# A minibinder along the edge of a bacterial repressor's sheet

The starting design is a 71-residue minibinder that lays its long third strand against a strand of its target, a bacterial transcriptional repressor, while its helix rests on a neighboring loop.

Target sequence: MSTGRRNTQQRRKIREVFEQAGRPLNVEEVHAMVREEIPGLGIATVYRAINDLVEEEWLKPVELPGRNNSYELSELGHHHHFICNECDKVYDLHGCPGQMKDLVPEGFKAKAHDITIYGVCSDCNEPQQEVPAGSPEQLPG

Starting binder: QHVKREVIDELIKYLALNLPKYRFEFDGVEMEKISKSREIRNFRFLQFRIGSSEPLRYLYVRPDLLYEPIQ

Here is the predicted structure of the unmutated complex.
């Protein structure tokens, strides 16, 4: 009984963070975002809340080799992910490419598929291309 | 290497839809190292080159397929 009401409000804020993010988040990202409004919230509390939300099937994990898990809303349905090698953010990919069955060995049929793309996102690879009036180029070299 | 051109073309279209600032060219297949601890199968990455400017940049598509015998 002692901390149930506080835990409920912390979980509500964590849910809001996921609903507003529009992309998968790892525990550290969620912790940083929630701490902006709840200073002193421990990362262990965030981890436990995320685990509870996964058990409730409100979140689903996005399992990525060699990385800590990210999590996203379960209701988003089937989709794929892009991982930026520079900022480590995970992004959702829209749609599904055709012809994926041709990657399956002969004699087999696909039951399910996930596609993970590794690269550099547009935000990290955005060039200083426009030179608007009064805005000089800020090139690092 | 055994990837049909139709799959490559569909992936290029998919990449362009999701990453419209870039242009992609298929550059080959790269193998992921085998994990010793679970005897995990080799995974193939489809490597795409981004644009033509130096330094060369690459994007890797990893299909993770669950499949079963037809019979």
């Amino acid at each position: 009984m002692s901390t149930g009401r506080r835990n409920t409000q912390q979980r509500r804020k964590i849910r809001e963070v996921f609903e507003q993010a529009g992309r998968p988040l790892n525990v550290e990202e969620v912790h940083a975002m929630v701490r902006e409004e709840i200073p002193g919230l421990g990362i262990a509390t965030v981890y436990r809340a995320i685990n509870d939300l996964v058990e409730e099937e409100w979140l689903k994990p996005v399992e990525l080799p060699g990385r800590n898990n990210s999590y996203e809303l379960s209701e988003l349905g089937h989709h794929h992910h892009f991982i930026c090698n520079e900022c480590d953010k995970v992004y959702d990919l829209h749609g599904c490419p055709g012809q994926m069955k041709d990657l399956v060995p002969e004699g087999f049929k696909a039951k399910a598929h996930d596609i993970t793309i590794y690269g550099v996102c547009s935000d990290c690879n955005e060039p200083q291309q426009e030179v608007p009036a009064g805005s000089p180029e800020q090139l690092p070299g | 290497q055994h990837v049909k051109r139709e799959v490559i073309d569909e992936l290029i279209k998919y990449l362009a839809l999701n990453l419209p600032k870039y242009r992609f060219e298929f550059d080959g297949v790269e193998m992921e190292k085998i994990s010793k601890s679970r005897e995990i199968r080799n995974f193939r990455f489809l490597q795409f080159r981004i644009g033509s400017s130096e330094p060369l940049r690459y994007l890797y598509v990893r299909p993770d397929l669950l499949y079963e015998p037809i019979q």

The binder's stretch from Tyr60 to Ile70 forms backbone hydrogen bonds with the target between Tyr118 and Gly107. Its helix faces target residues Leu93 to Leu103. Every structure and outcome here comes from computer models, and none has been checked by experiment. Each candidate is compared with the working design, meaning the best one so far.

## The third strand and its surroundings

Does a candidate with E10D, V61L and E68D bind more tightly than the starting design? No, predicted binding is far weaker. Binder Glu10 normally touches target Gly98 and Gln99, Val61 meets target Ile117, and Glu68 forms a salt bridge with target Lys109. The replacements look mild, but aspartate has less reach than glutamate, and leucine branches differently from valine. The model cannot place this candidate reliably, so we cannot say which change matters.

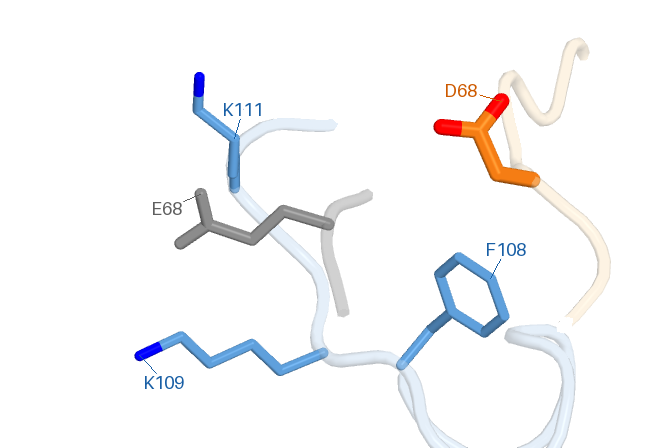
E68D, overlaid on the earlier pose, appears with the old side chain in gray, the new one in orange, and target Phe108, Lys109 and Lys111 in blue. Only one of the repeated predictions is pictured each time, with dashes for its possible hydrogen bonds; the text follows the consensus of the predictions, so the two can differ.

Do K21I, L59M and R62F undermine what the working design does well? Yes, the prediction is much worse, with no dependable binding arrangement. The binder gives up Lys21's salt bridge to target Glu126, alters Leu59 against target Ile117, and loses Arg62, which lies along target Pro65 and Tyr118. A rigid ring may fit poorly where a flexible arginine did, but the three effects cannot be separated.

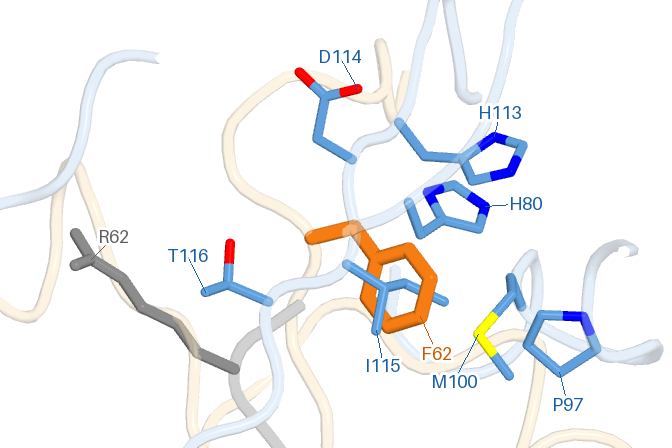
R62F is overlaid on the earlier pose near target Asp114, Ile115 and Thr116.

If we make V61S alone, do we lose affinity? Yes, predicted affinity falls steeply, and the binder finds no settled position. Binder Val61 covers target Ile117, and its branched, nonpolar side chain also favors a strand. Small, polar serine probably gives up both advantages.

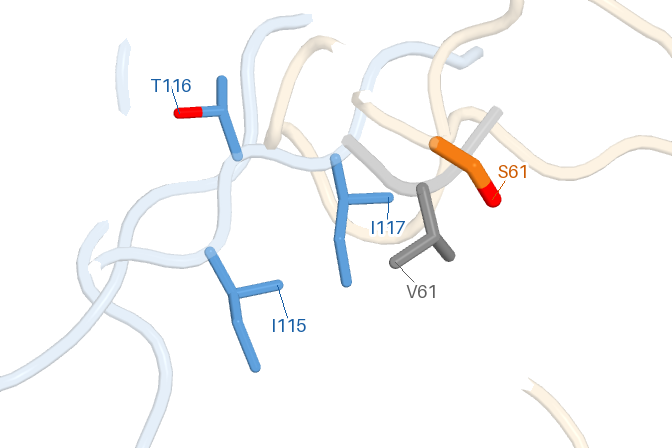
V61S is overlaid on the earlier pose beside target Ile115, Thr116 and Ile117.

Is the E68Y candidate a stronger binder? No, it is predicted to be far weaker, and its placement is uncertain. Binder Glu68 bonds to the backbone of target Lys109, pairs with its charge and also touches Lys111. Tyrosine is bulky and uncharged, which plausibly suits these lysines poorly. The earlier aspartate kept the charge, but came with other replacements and so cannot tell us whether charge is enough.

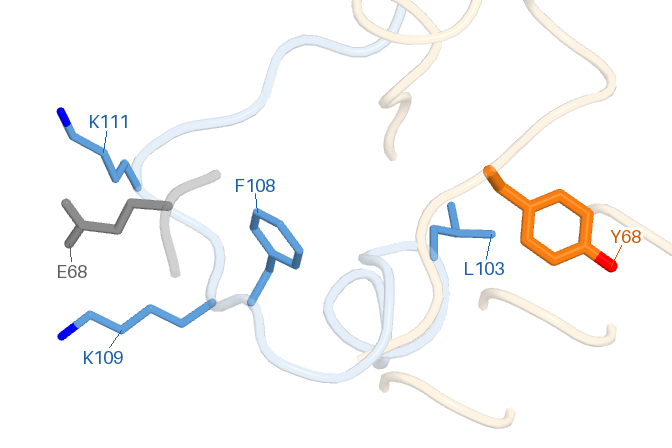
E68Y is overlaid on the earlier pose near target Phe108, Lys109 and Lys111.

## The helix and the loop that follows it

Does K21S tighten binding? No, predicted binding is essentially unchanged, and we keep Lys21. The salt bridge to target Glu126 disappears, and serine makes no lasting contact. The binder shifts, with its Leu66 reaching target Lys111 and its Arg62 leaving target Tyr118. This salt bridge seems dispensable, perhaps because exposed charges are already well served by water.

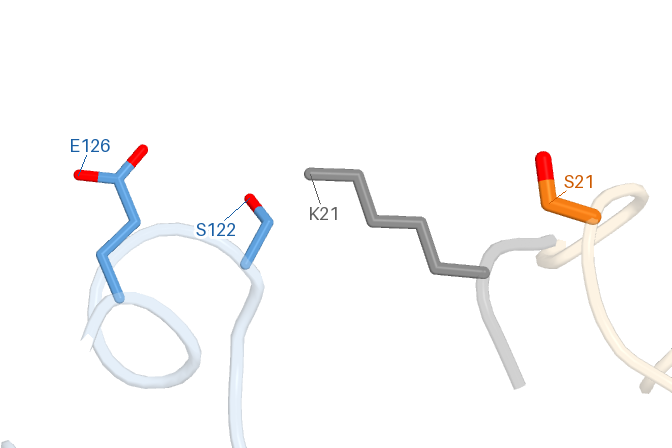
K21S is shown with target Ser122 and Glu126.

Does L15Y undermine the working design? Yes, severely in the prediction, which yields no trustworthy docking. Binder Leu15 reaches from the helix to target Ile117. A longer ring with a polar tip may be hard to accommodate in that nonpolar space.

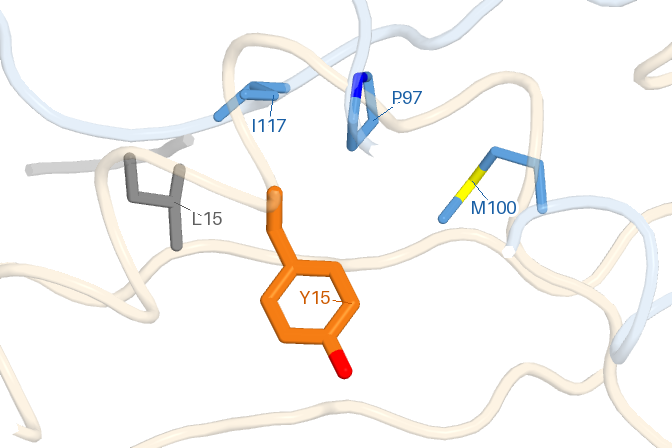
L15Y is overlaid on the earlier pose among target Pro97, Met100 and Ile117.

If we make L19F, E39V and F45W, do we lose affinity? No, we are predicted to gain it, and this candidate becomes the working design. Binder Leu19 had no regular partner, whereas Phe19 reaches target Leu93, Leu139 and Pro140. Trp45 touches target Tyr118 as Phe45 did, and Val39, like Glu39, stays clear of the target. Elsewhere, binder Glu68 gains a salt bridge to target Lys111. The new nonpolar contacts at position 19 are an attractive explanation, though the gain belongs to the three replacements together.

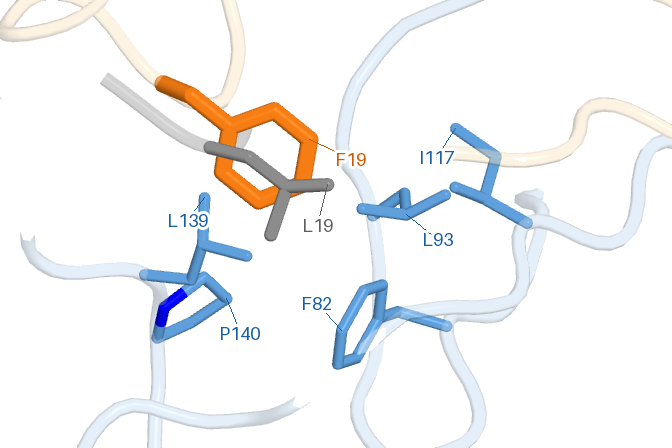
L19F is shown with target Phe82, Leu93, Ile117, Leu139 and Pro140.

Is a candidate with F19V and R62M stronger still? No, it is modelled as far weaker. Binder Val19 only grazes target Pro140, abandoning Leu93 and Leu139. Met62 keeps the backbone bond to target Thr116 but trades contact with Pro65 for Tyr118. New hydrogen bonds from binder Tyr22 and Arg57 to target Asn125 do not compensate. Losing the ring's reach is a plausible cause, although Met62 may contribute.

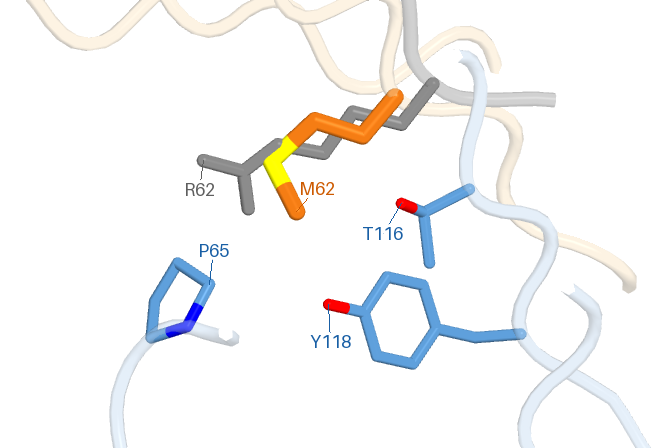
R62M is shown with target Pro65, Thr116 and Tyr118.

Does L17Y make binding tighter? No, the prediction is about level, so Leu17 stays. That binder residue just brushes target His94, and tyrosine makes fuller contact with it. An added contact at the rim evidently need not improve the computed result.

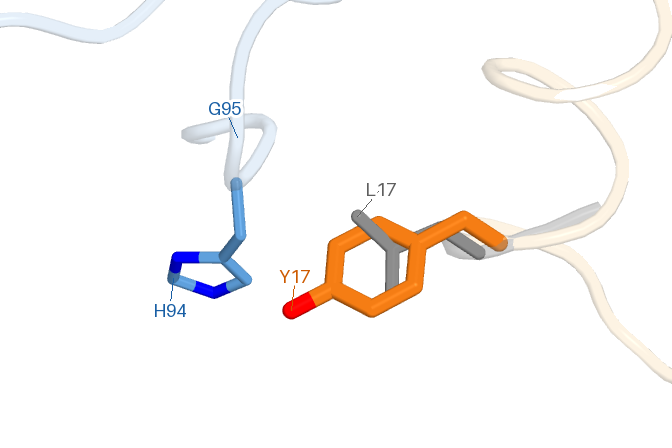
L17Y is shown beside target His94 and Gly95.

Do Y22N and S53M undermine the working design? Yes, the predicted loss is large, and the complex is poorly defined. In the working design, binder Tyr22 lies against target Gln138 and Leu139 and hydrogen-bonds to the backbone of Leu139. Asparagine offers much less surface and reach. Binder Ser53 has no steady partner, which makes Y22N the likelier cause, though an effect of Met53 on the fold remains possible.

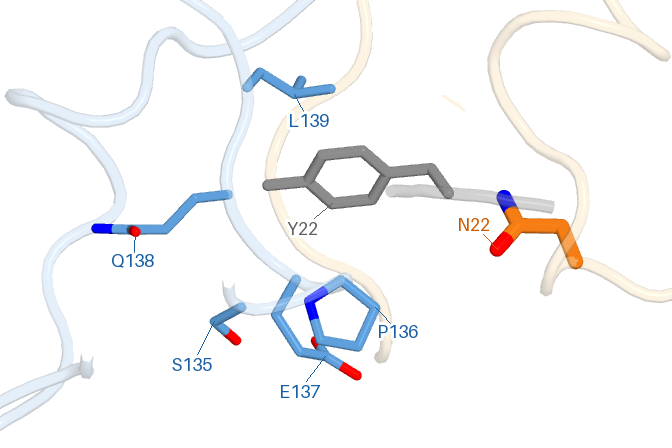
Y22N is overlaid on the earlier pose along target Ser135 to Leu139.

If we make N18G, S53E and R62D, does affinity drop? Yes, predicted affinity drops sharply, leaving no reliable picture of the complex. Binder Asn18 touches target Leu93 and His94 and hydrogen-bonds to the His94 backbone. Glycine removes that side chain and tends to loosen a helix. Asp62 puts a short, negative side chain where a long, positive one met target Pro65, and Glu53 adds further negative charge. Any of these could contribute.

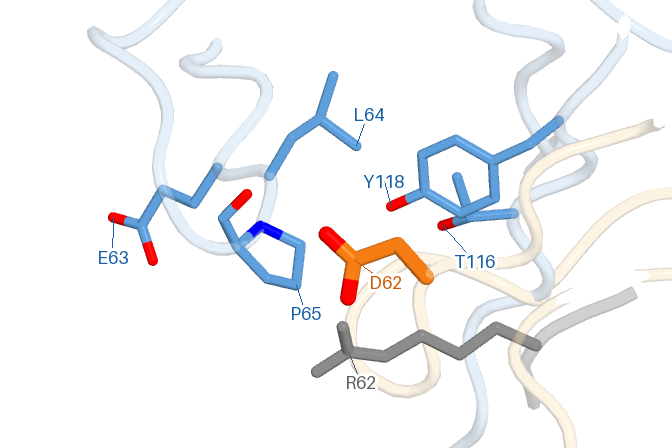
R62D is overlaid on the earlier pose near target Glu63, Pro65, Thr116 and Tyr118.

Is the Y14I candidate a stronger binder? No, it is predicted to be much weaker, without a convincing bound position. Binder Tyr14 spreads across target Leu93, Gly95, Cys96 and Pro97. Isoleucine is hydrophobic, but probably cannot cover this loop as a broad, flat ring does.

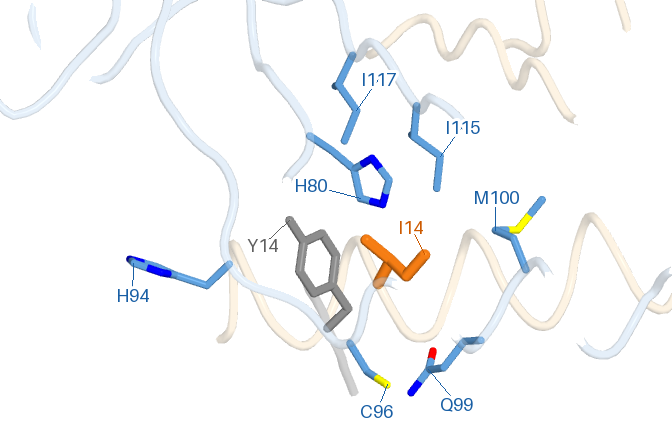
Y14I is shown with nearby target residues including His94, Cys96, Met100 and Ile117.

Does Y14T, which retains a hydroxyl, bind more tightly than the working design? No, predicted binding is again far weaker and the placement unresolved. Threonine holds its hydroxyl close to the backbone and has little surface to offer the same target loop. Together, these two candidates suggest that tyrosine's size and shape matter more than greasiness or a hydroxyl alone.

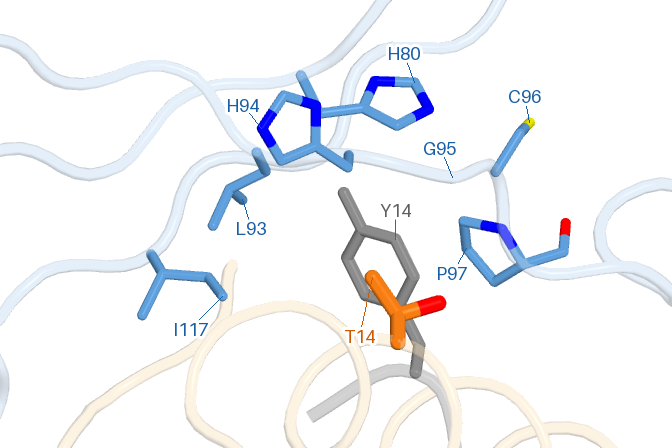
Y14T is shown with target Leu93 to Pro97 and Ile117.

## The sheet facing the target's nonpolar patches

Does P63V undermine what the working design does well? No, it is predicted to build on it, and we carry it forward. Binder Pro63 touches target Leu103, and valine keeps that contact while adding Ile115. Proline lacks a backbone NH and fits awkwardly in a strand, so valine may improve both shape and packing. Binder Val39 and Ile40 also reach target Lys111 and Phe108, respectively, while binder Leu65 loses touch with target His113.

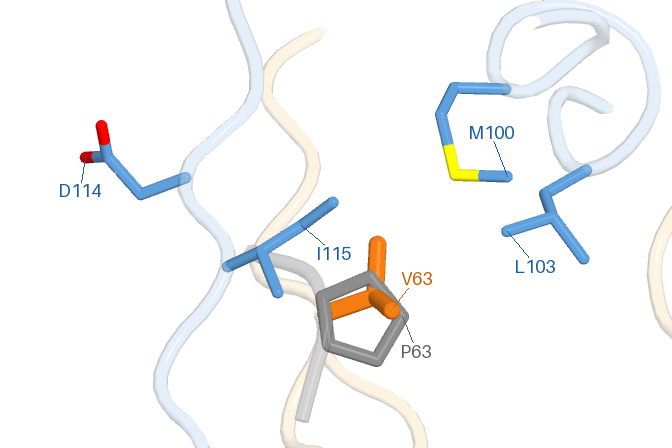
P63V is shown with target Met100, Leu103, Asp114 and Ile115.

If we make I40A, do we lose affinity? No, predicted affinity holds about steady, and the working design keeps Ile40. Alanine no longer reaches target Phe108, and binder Val39 and Leu66 also lose some contact. The Ile40 contact appears optional, perhaps because the binder's third strand already covers Phe108.

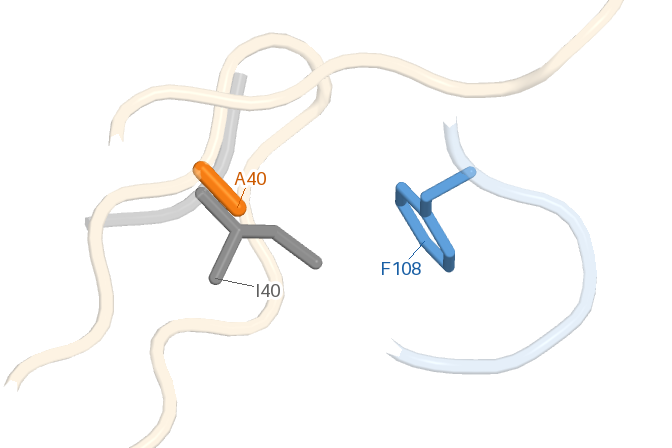
I40A is shown beside target Phe108.

## The loops and outer reaches of the interface

Is the F19H candidate a stronger binder? No, it is predicted to be weaker. Binder Phe19 now sits among target Phe82, Leu93, Pro136 and Leu139, and histidine retains only Phe82 and Leu139. Binder Val61 also loses target Ile117, while Leu15 gains it. This lone replacement suggests that the site prefers a large nonpolar ring to a smaller polar one, consistent with the valine candidate.

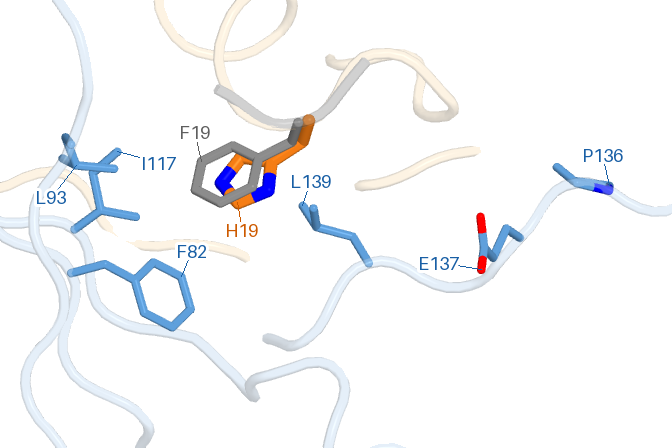
F19H is shown with target Phe82, Leu93, Pro136 and Leu139.

Do G28S and P55L give tighter binding? Yes, predicted binding is tighter, and both enter the working design. Neither binder position, 28 in the first strand or 55 in a loop, holds a contact with the target before or after. Elsewhere, binder Tyr14 gains target Ile115 and Ile117, and Lys4 gains Asp102, while a few contacts lapse, including binder Leu11 with target Met100. An adjustment of the fold is possible, but the contacts do not reveal how either replacement helps.

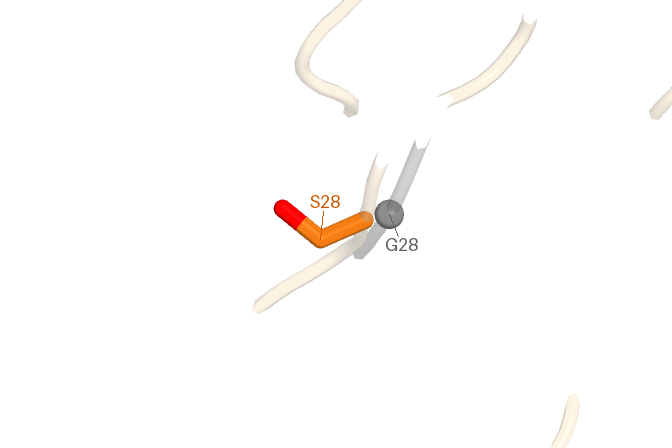
G28S is shown with no target residue close enough to draw.

Do E10R, F43V and Y67D undermine the working design? Yes, predicted binding weakens. Binder Arg10 hydrogen-bonds to the backbone of target Pro97 and Gln99, where Glu10 bonded to Gly98. Val43 falls short of target Leu103, which Phe43 touched. Asp67 keeps target Phe108 but loses Tyr67's contacts with Val104 and Pro105. Binder Glu6 also comes near the like charge of target Asp102. Lost nonpolar cover is a reasonable explanation, though no single replacement is isolated.

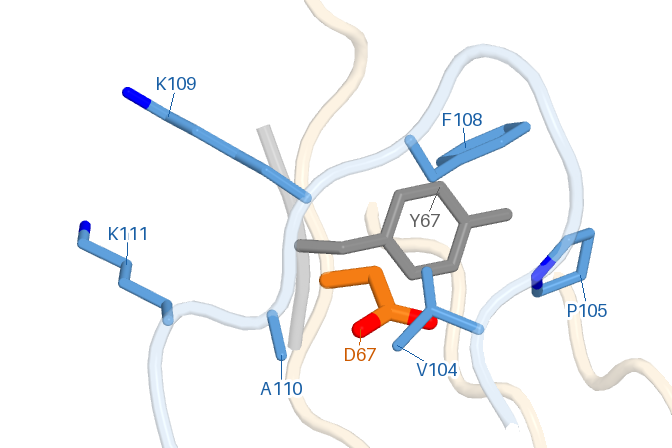
Y67D is shown with target Val104, Pro105, Phe108 and Lys109.

## The whole interface

The best design overall carries L19F, G28S, E39V, F45W, P55L and P63V. It is predicted to bind far better than the start, with a confidently modelled interface.

Final binder: QHVKREVIDELIKYLALNFPKYRFEFDSVEMEKISKSRVIRNFRWLQFRIGSSELLRYLYVRVDLLYEPIQ

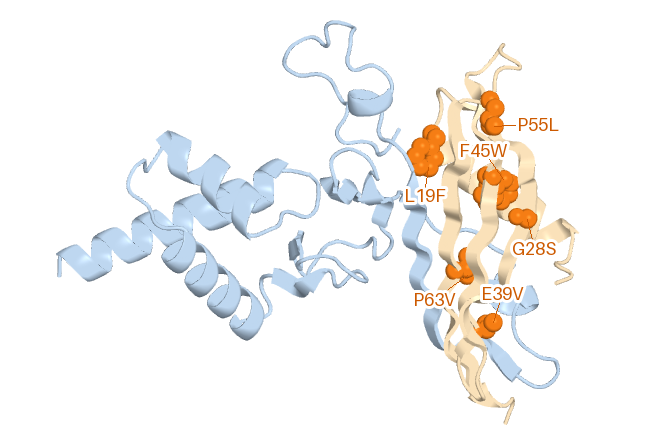
The final complex shows the target in pale blue and the binder in pale orange, with side chains that differ from the start as orange spheres.

The predictions favor a binder that pairs its backbone along target Gly107 to Tyr118 and covers the adjoining nonpolar surface. On the binder's strand, they favor valine at 61 against target Ile117, valine over proline at 63 near target Met100 and Leu103, and glutamate at 68 beside target Lys109 and Lys111. From the helix and following loop, they favor tyrosine at 14 across target Leu93 to Pro97 and phenylalanine at 19 near target Phe82 and Ile117. Binder Asn18, Tyr22, Phe43, Arg62 and Tyr67 also seem worth keeping, although they were changed only in combinations.

Positions 17, 21 and 40 tolerate the replacements tried, with no predicted gain. What the models discourage is shrinking the rings at 14 and 19, putting a small polar residue at 61, or introducing tyrosine at 15 or 68.